Tuning a minibinder against an L7ae family ribosomal protein

The target is a 50S ribosomal protein of the L7ae family from Thermotogota, or possibly one domain of it.

Target sequence: MGFEGYYEIKKDQELAGFLGIAAKTKKIVVGKDHIKSYLKTPKITKKLLILACDISEGQKKDWMHRGSYAGAKILYLCHTPKTLLAKAIGKTEVSAVAIADDRLIDGLVAKLGLS

The starting design was a helical minibinder of 74 residues.

Starting sequence: SNSDIATLRSLLRQLKEAFESGDEANDPAIAGIAPAIFSVLDRISQSGEDAEPIFRWTDETLREIAEEADEESQ

Predicted complex (target, then binder):
């Protein structure tokens, strides 16, 4: 039985600082093809994907399937639309962001109280 | 815990100063400081103490640092 790593995050407005620093230190992955490649990379031992609240249902299901298969944690941000998620990382519009750093993932997991 | 909080403050100040120096995001000091901040937060969270105010304050501080760096970006 696989581990279910899907979380709905209600205090998502407190993440902008973490995401901004992750972007400034070049530890984020954006773009559908780049995130798919990140999820398929065996050397990446910890995988975490962040979804905007207004992502389409089709895109959400696709990321949940791919993320679950890859053993990733998936954070659905309940109050952060694509425009605000993009602003936090210095982009214009982004529906999904992955974190490519184990220590950043550990810190975020600890901050949010995830097991 | 007080030692971890002092370390956190020092790392946040160092991060802010690194961005204000005008160097790019590839500055080796910046690349090492952010993971160190998260390591300290992880240590605080495992101590069993009331860590939530520290996390909130840290996130606000990081957001301000990131916003100020955007203003100085060329």
């Amino acid at each position: 039985m696989g581990f279910e790593g899907y979380y709905e995050i209600k205090k998502d407005q407190e993440l902008a600082g973490f995401l901004g620093i992750a972007a400034k230190t070049k530890k984020i992955v954006v773009g559908k093809d780049h995130i798919k490649s990140y999820l398929k990379t065996p050397k990446i031992t910890k995988k975490l994907l962040i979804l905007a609240c207004d992502i389409s249902e089709g895109q959400k299901k696709d990321w949940m399937h791919r993320g679950s298969y890859a053993g990733a944690k998936i954070l659905y941000l309940c109050h952060t639309p694509k425009t605000l998620l993009a602003k936090a990382i210095g982009k214009t519009e982004v529906s999904a962001v992955a974190i490519a750093d184990d220590r950043l993932i550990d810190g975020l997991v600890a901050k949010l109280g995830l097991s | 815990s007080n030692s971890d909080i002092a370390t956190l403050r020092s790392l946040l100040r160092q991060l802010k100063e690194a961005f204000e120096s005008g160097d790019e995001a590839n500055d080796p000091a910046i690349a090492g400081i952010a993971p160190a901040i998260f390591s300290v937060l992880d240590r605080i969270s495992q101590s069993g103490e009331d860590a939530e105010p520290i996390f909130r304050w840290t996130d606000e501080t990081l957001r301000e640092i990131a916003e100020e760096a955007d203003e100085e970006s060329q």

The site spans two stretches of the target, roughly K11 to K27 and D101 to K111. Both are partly helix and partly loop, and both mix hydrophobic and charged side chains. Every structure and binding outcome here is a prediction, with no experimental affinity measurement behind it. Each variant was made from the best design so far and compared with it. The starting design could not be placed on the target with confidence.

The first variant carried F38M in the binder's second helix, and computed binding went down. A rigid aromatic ring became a flexible chain, but neither version had a reliable pose, so no contact could explain the drop.

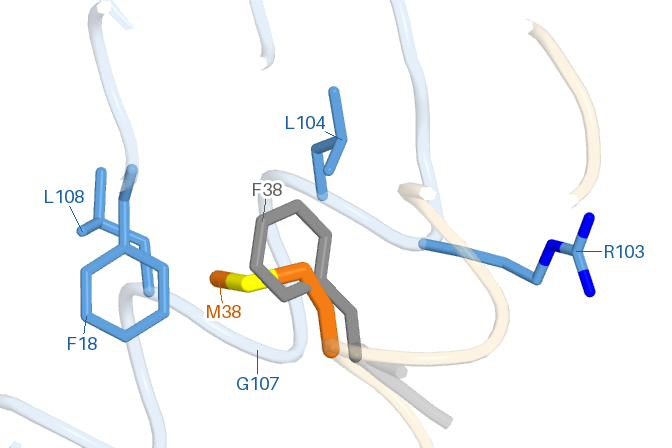
Close-up of F38M near target F18, L104, G107 and L108, with the old side chain in gray, the new one in orange and target residues in blue. Only one of the repeated predictions is pictured each time, with dashes for its possible hydrogen bonds; a bond that most other predictions lack is treated as absent in the text.

A34S + L62Y also lowered computed binding. The pair added a hydroxyl to the second helix and a bulky, partly polar ring to the third. The placement remained uncertain, and the effects of the two mutations could not be separated.

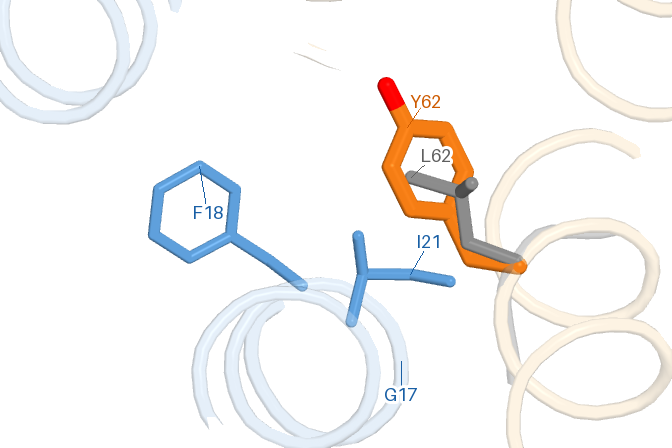
Close-up of L62Y with target G17, F18 and I21.

With F55A, computed binding stayed about the same, and the starting design was kept. This removed a large ring from the third helix, but with no dependable pose on either side, it said little about what that ring could contribute.

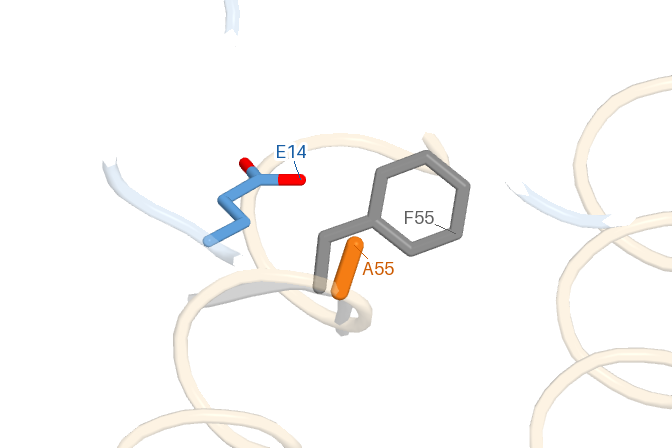
Close-up of F55A with target E14, the old binder laid onto the new pose.

A34R sent computed binding down. A long, positive side chain replaced a small one in the second helix without giving the binder a well-defined place on the target.

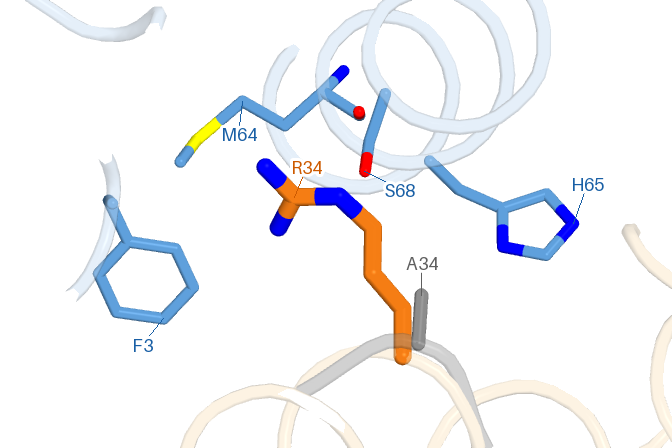
Close-up of A34R with target F3, M64, H65 and S68, the old binder laid onto the new pose.

For S45G + L62V, computed binding fell as well. Glycine in the second helix and branched valine in the third are both less suited to a helix than the residues they replaced. That was a possible cost, though the uncertain pose offered no evidence.

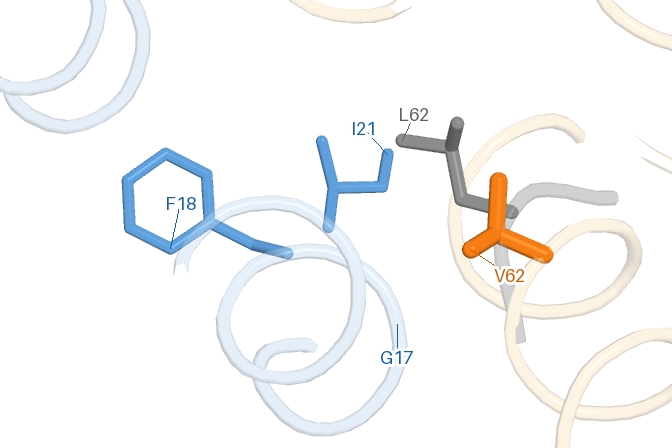
Close-up of L62V with target G17, F18 and I21.

F55D brought computed binding down. Alanine had been tolerated at this position, so the cause may have been the new charge or aspartate's poor fit to a helix, more than the missing ring. Again there were no trustworthy contacts to consult.

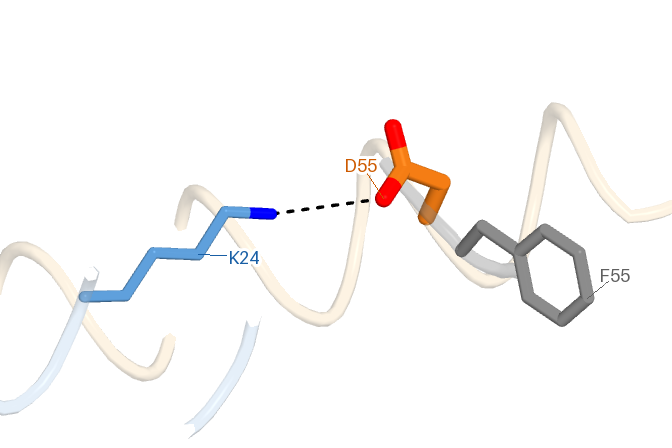
Close-up of F55D with target K24, the old binder laid onto the new pose.

Computed binding went down with F19N, which replaced a hydrophobic ring in the first helix with a small polar amide. The complex was still too uncertain to explain the loss, and the starting design remained the best design so far.

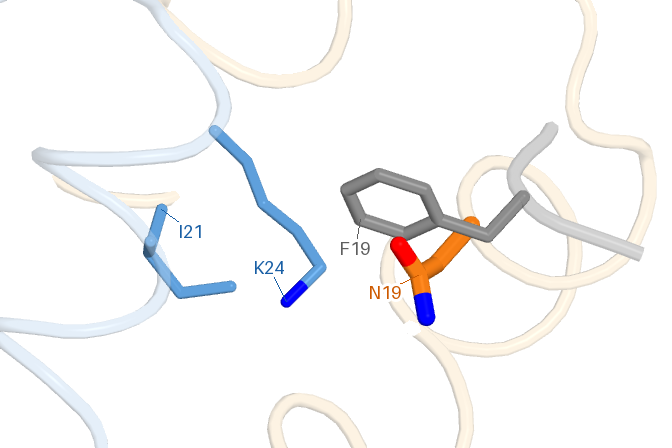
Close-up of F19N with target I21 and K24.

D42K raised computed binding sharply. The binder now had a confident pose, in which K42, on its second helix, formed a salt bridge with target D106 and packed against target D106 and A110. In that arrangement the original aspartate would have faced another negative charge, so the reversal probably replaced repulsion with attraction. The pose also showed binder F38 and L62 resting on the hydrophobic patch around target F18. D42K was carried forward.

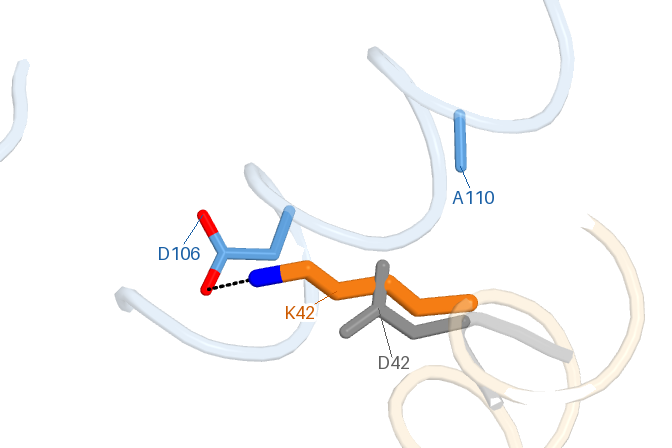
Close-up of D42K with target D106 and A110.

With D59L + A69E, both in the third helix, computed binding went down steeply and the confident pose was lost. Binder D59 had packed against target E14, L15 and F18 and hydrogen-bonded to the backbone of target A16, G17 and F18. An aspartate is well suited to accepting bonds from exposed backbone NH groups, which a leucine side chain cannot do. That made D59L a plausible cause, but binder A69 had packed against target K24, and its replacement may have contributed too.

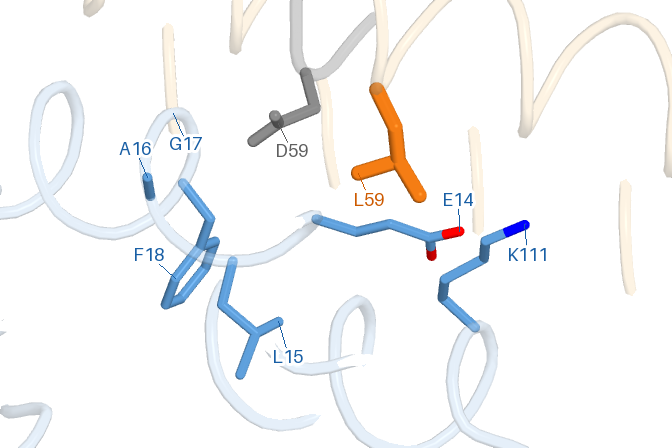
Close-up of D59L with target E14, L15, A16, G17, F18 and K111.

F38M, now made alongside K42, lowered computed binding. Methionine reached the same target residues as phenylalanine, namely F18, L104, G107 and L108, while binder P35 lost its packing on target L104. A broad, rigid ring probably filled this hydrophobic hollow better than a thin chain. Touching the same neighbors does not guarantee an equally good fit.

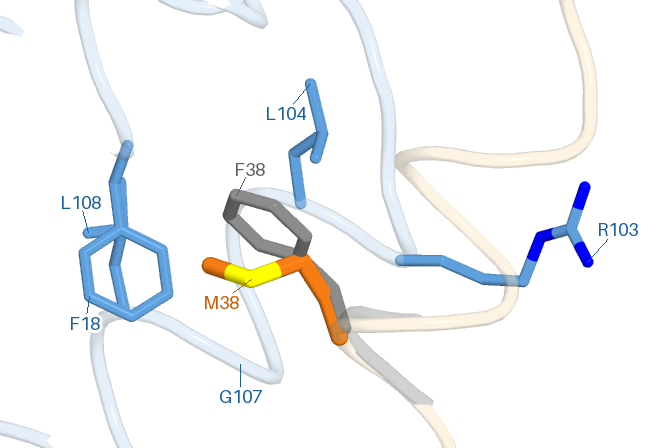
Close-up of F38M with target F18, R103, L104, G107 and L108.

S39I + L62I caused a large fall in computed binding and left no reliable pose. Binder S39 had hydrogen-bonded to target R103, using a hydroxyl that isoleucine lacks. Binder L62 had lain against target G17, F18 and I21, where isoleucine would offer the same volume in a different shape. Either mutation, or both, could have been responsible.

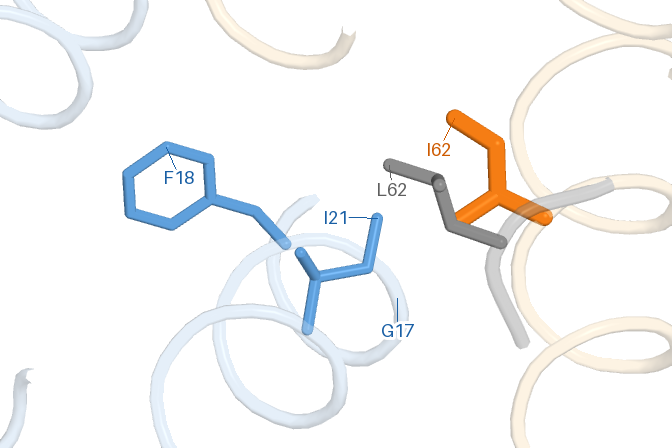
Close-up of L62I with target G17, F18 and I21.

Computed binding dropped a long way with L15K + A34E. Binder L15, in the first helix, had packed on target I21, and binder A34 had only grazed target I21, T25 and L104. The variant adopted a different pose, with E34 packed on target K61 and hydrogen-bonded to target H65, and K15 just brushing those residues. Charges beside a largely hydrophobic patch probably made the earlier pose unfavorable, and the new contacts did not compensate.

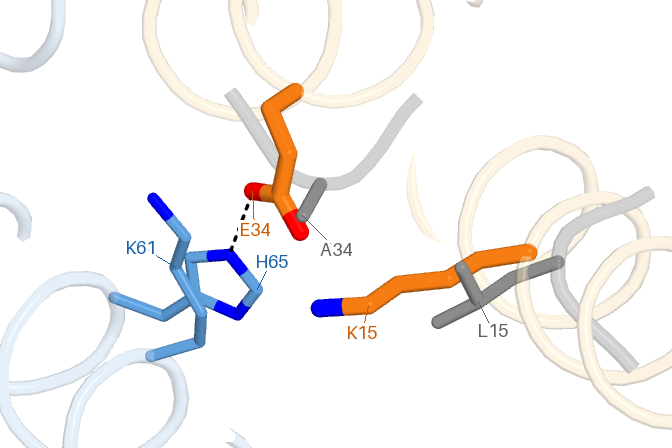
Close-up of A34E and L15K with target K61 and H65, the old binder laid onto the new pose.

A31Q + V40T, both in the second helix, sent computed binding up. Binder A31 had hardly reached target K27, whereas the longer glutamine hydrogen-bonded to K27 and to the backbone of target T25. Neither valine nor threonine at binder position 40 made a lasting contact with the target. The new hydrogen bonds were a likely source of the gain, although neither mutation was tried alone. Both joined D42K in the best design so far.

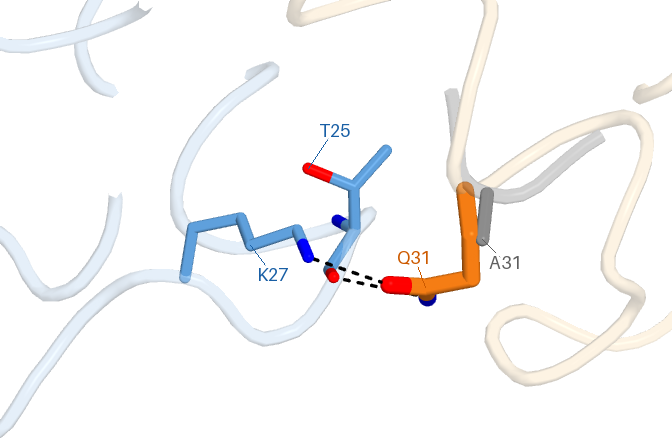
Close-up of A31Q with target T25 and K27.

Q31V took computed binding far down. Valine packed against target T25, K27 and R103 but could not make the glutamine's hydrogen bonds. Farther along the helix, binder F38 lost contact with target L104, and binder K42 lost its packing and salt bridge with target D106. This suggested that the polar grip of Q31 helped hold the second helix in position.

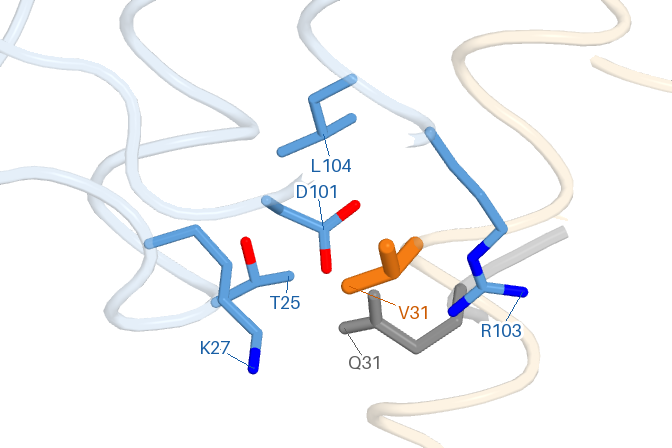
Close-up of Q31V with target T25, K27, D101, R103 and L104, the old binder laid onto the new pose.

Under P35A + A66L, computed binding declined. Binder P35, in the second helix, had packed on target R103 and L104, while alanine only skimmed R103. In the third helix, leucine at position 66 kept the contact with target K24 and added G20 and I21. Other contacts shifted: binder F19 and F38 gained packing on target I21, and Q31 on target T25, but Q31 lost its hydrogen bond to target K27, F38 left target L108, and binder A25 left target K26. The added packing apparently did not cover the losses.

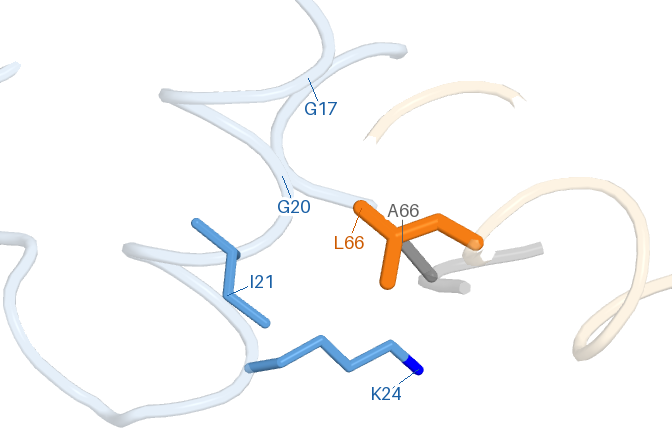
Close-up of A66L with target G17, G20, I21 and K24.

F38M, this time in the design containing Q31 and T40, made computed binding fall sharply. Methionine still touched target F18, L104 and G107 but no longer reached L108, and binder D59 lost its hydrogen bond to the backbone of target A16. A poorer fit in the hollow may thus have disturbed the third helix as well.

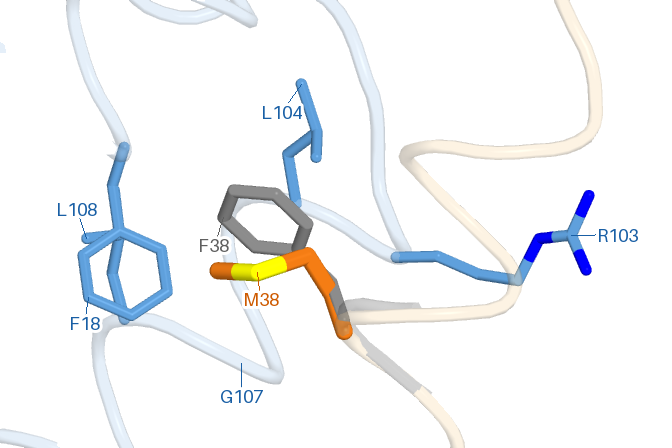
Close-up of F38M with target F18, R103, L104, G107 and L108.

F38M + L62I likewise pushed computed binding far down. Both new side chains kept their predecessors' target partners. However, binder Q31 lost its hydrogen bonds to target T25 and K27, and binder R56 stopped packing on target E14. New packing of binder F19, Q31 and P35 on target I21, K26 and D101, respectively, did not offset this. Since F38M alone had already caused a large drop, the share due to L62I remained unclear.

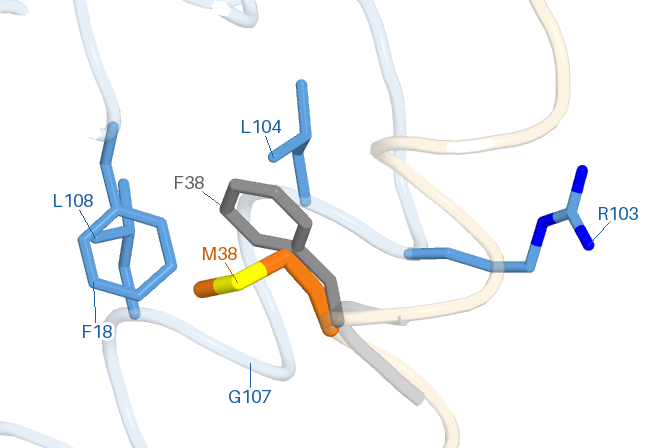
Close-up of F38M with target F18, R103, L104, G107 and L108.

P35A by itself produced a large decrease in computed binding. Alanine kept the contact with target R103 but lost L104. Binder F38 came away from target G107 and L108, and binder A25 from target K26, although Q31 gained packing on target T25. The proline ring probably both covered L104 and helped seat the neighboring F38. The milder loss with P35A + A66L suggested that leucine had partly compensated, but A66L was never tested alone.

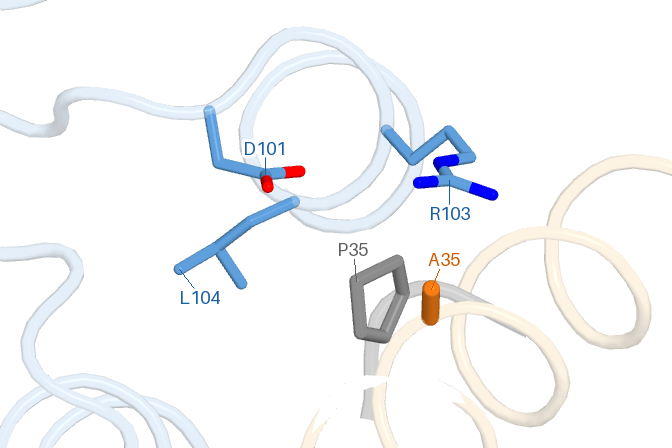
Close-up of P35A with target D101, R103 and L104.

The best design overall was therefore the starting sequence with A31Q + V40T + D42K. Its computed binding was far above that of the start, and its interface was predicted with confidence.

Final sequence: SNSDIATLRSLLRQLKEAFESGDEANDPAIQGIAPAIFSTLKRISQSGEDAEPIFRWTDETLREIAEEADEESQ

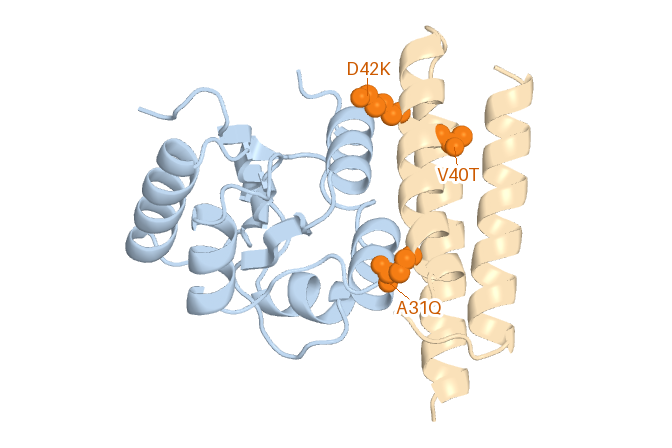
The whole final complex, with the target in pale blue, the binder in pale orange and the side chains that differ from the start as orange spheres.

For this target, the predictions favor a snug hydrophobic center with matched polar groups around it. At the center, they favor phenylalanine at binder position 38, against target F18, L104, G107 and L108, and proline at 35, against target R103 and L104. Binder L15, F55 and L62 extended the modelled packing over target F18 and I21, though their individual importance was less certain.

Around that center, the predictions favor lysine at binder position 42, opposite target D106, and glutamine at 31, bonding to the target's T25 and K27 region. They also support keeping aspartate at 59, facing the target backbone from A16 to F18, although it was only changed as part of a pair. Binder E52, R56 and D70 formed modelled salt bridges with target K11, E14 and K24, respectively, but were never varied. The predictions argue against a negative charge opposite target D106, methionine at binder position 38, alanine at 35, new charges beside the hydrophobic patch, and hydrophobic replacements for side chains that hydrogen-bond to the target.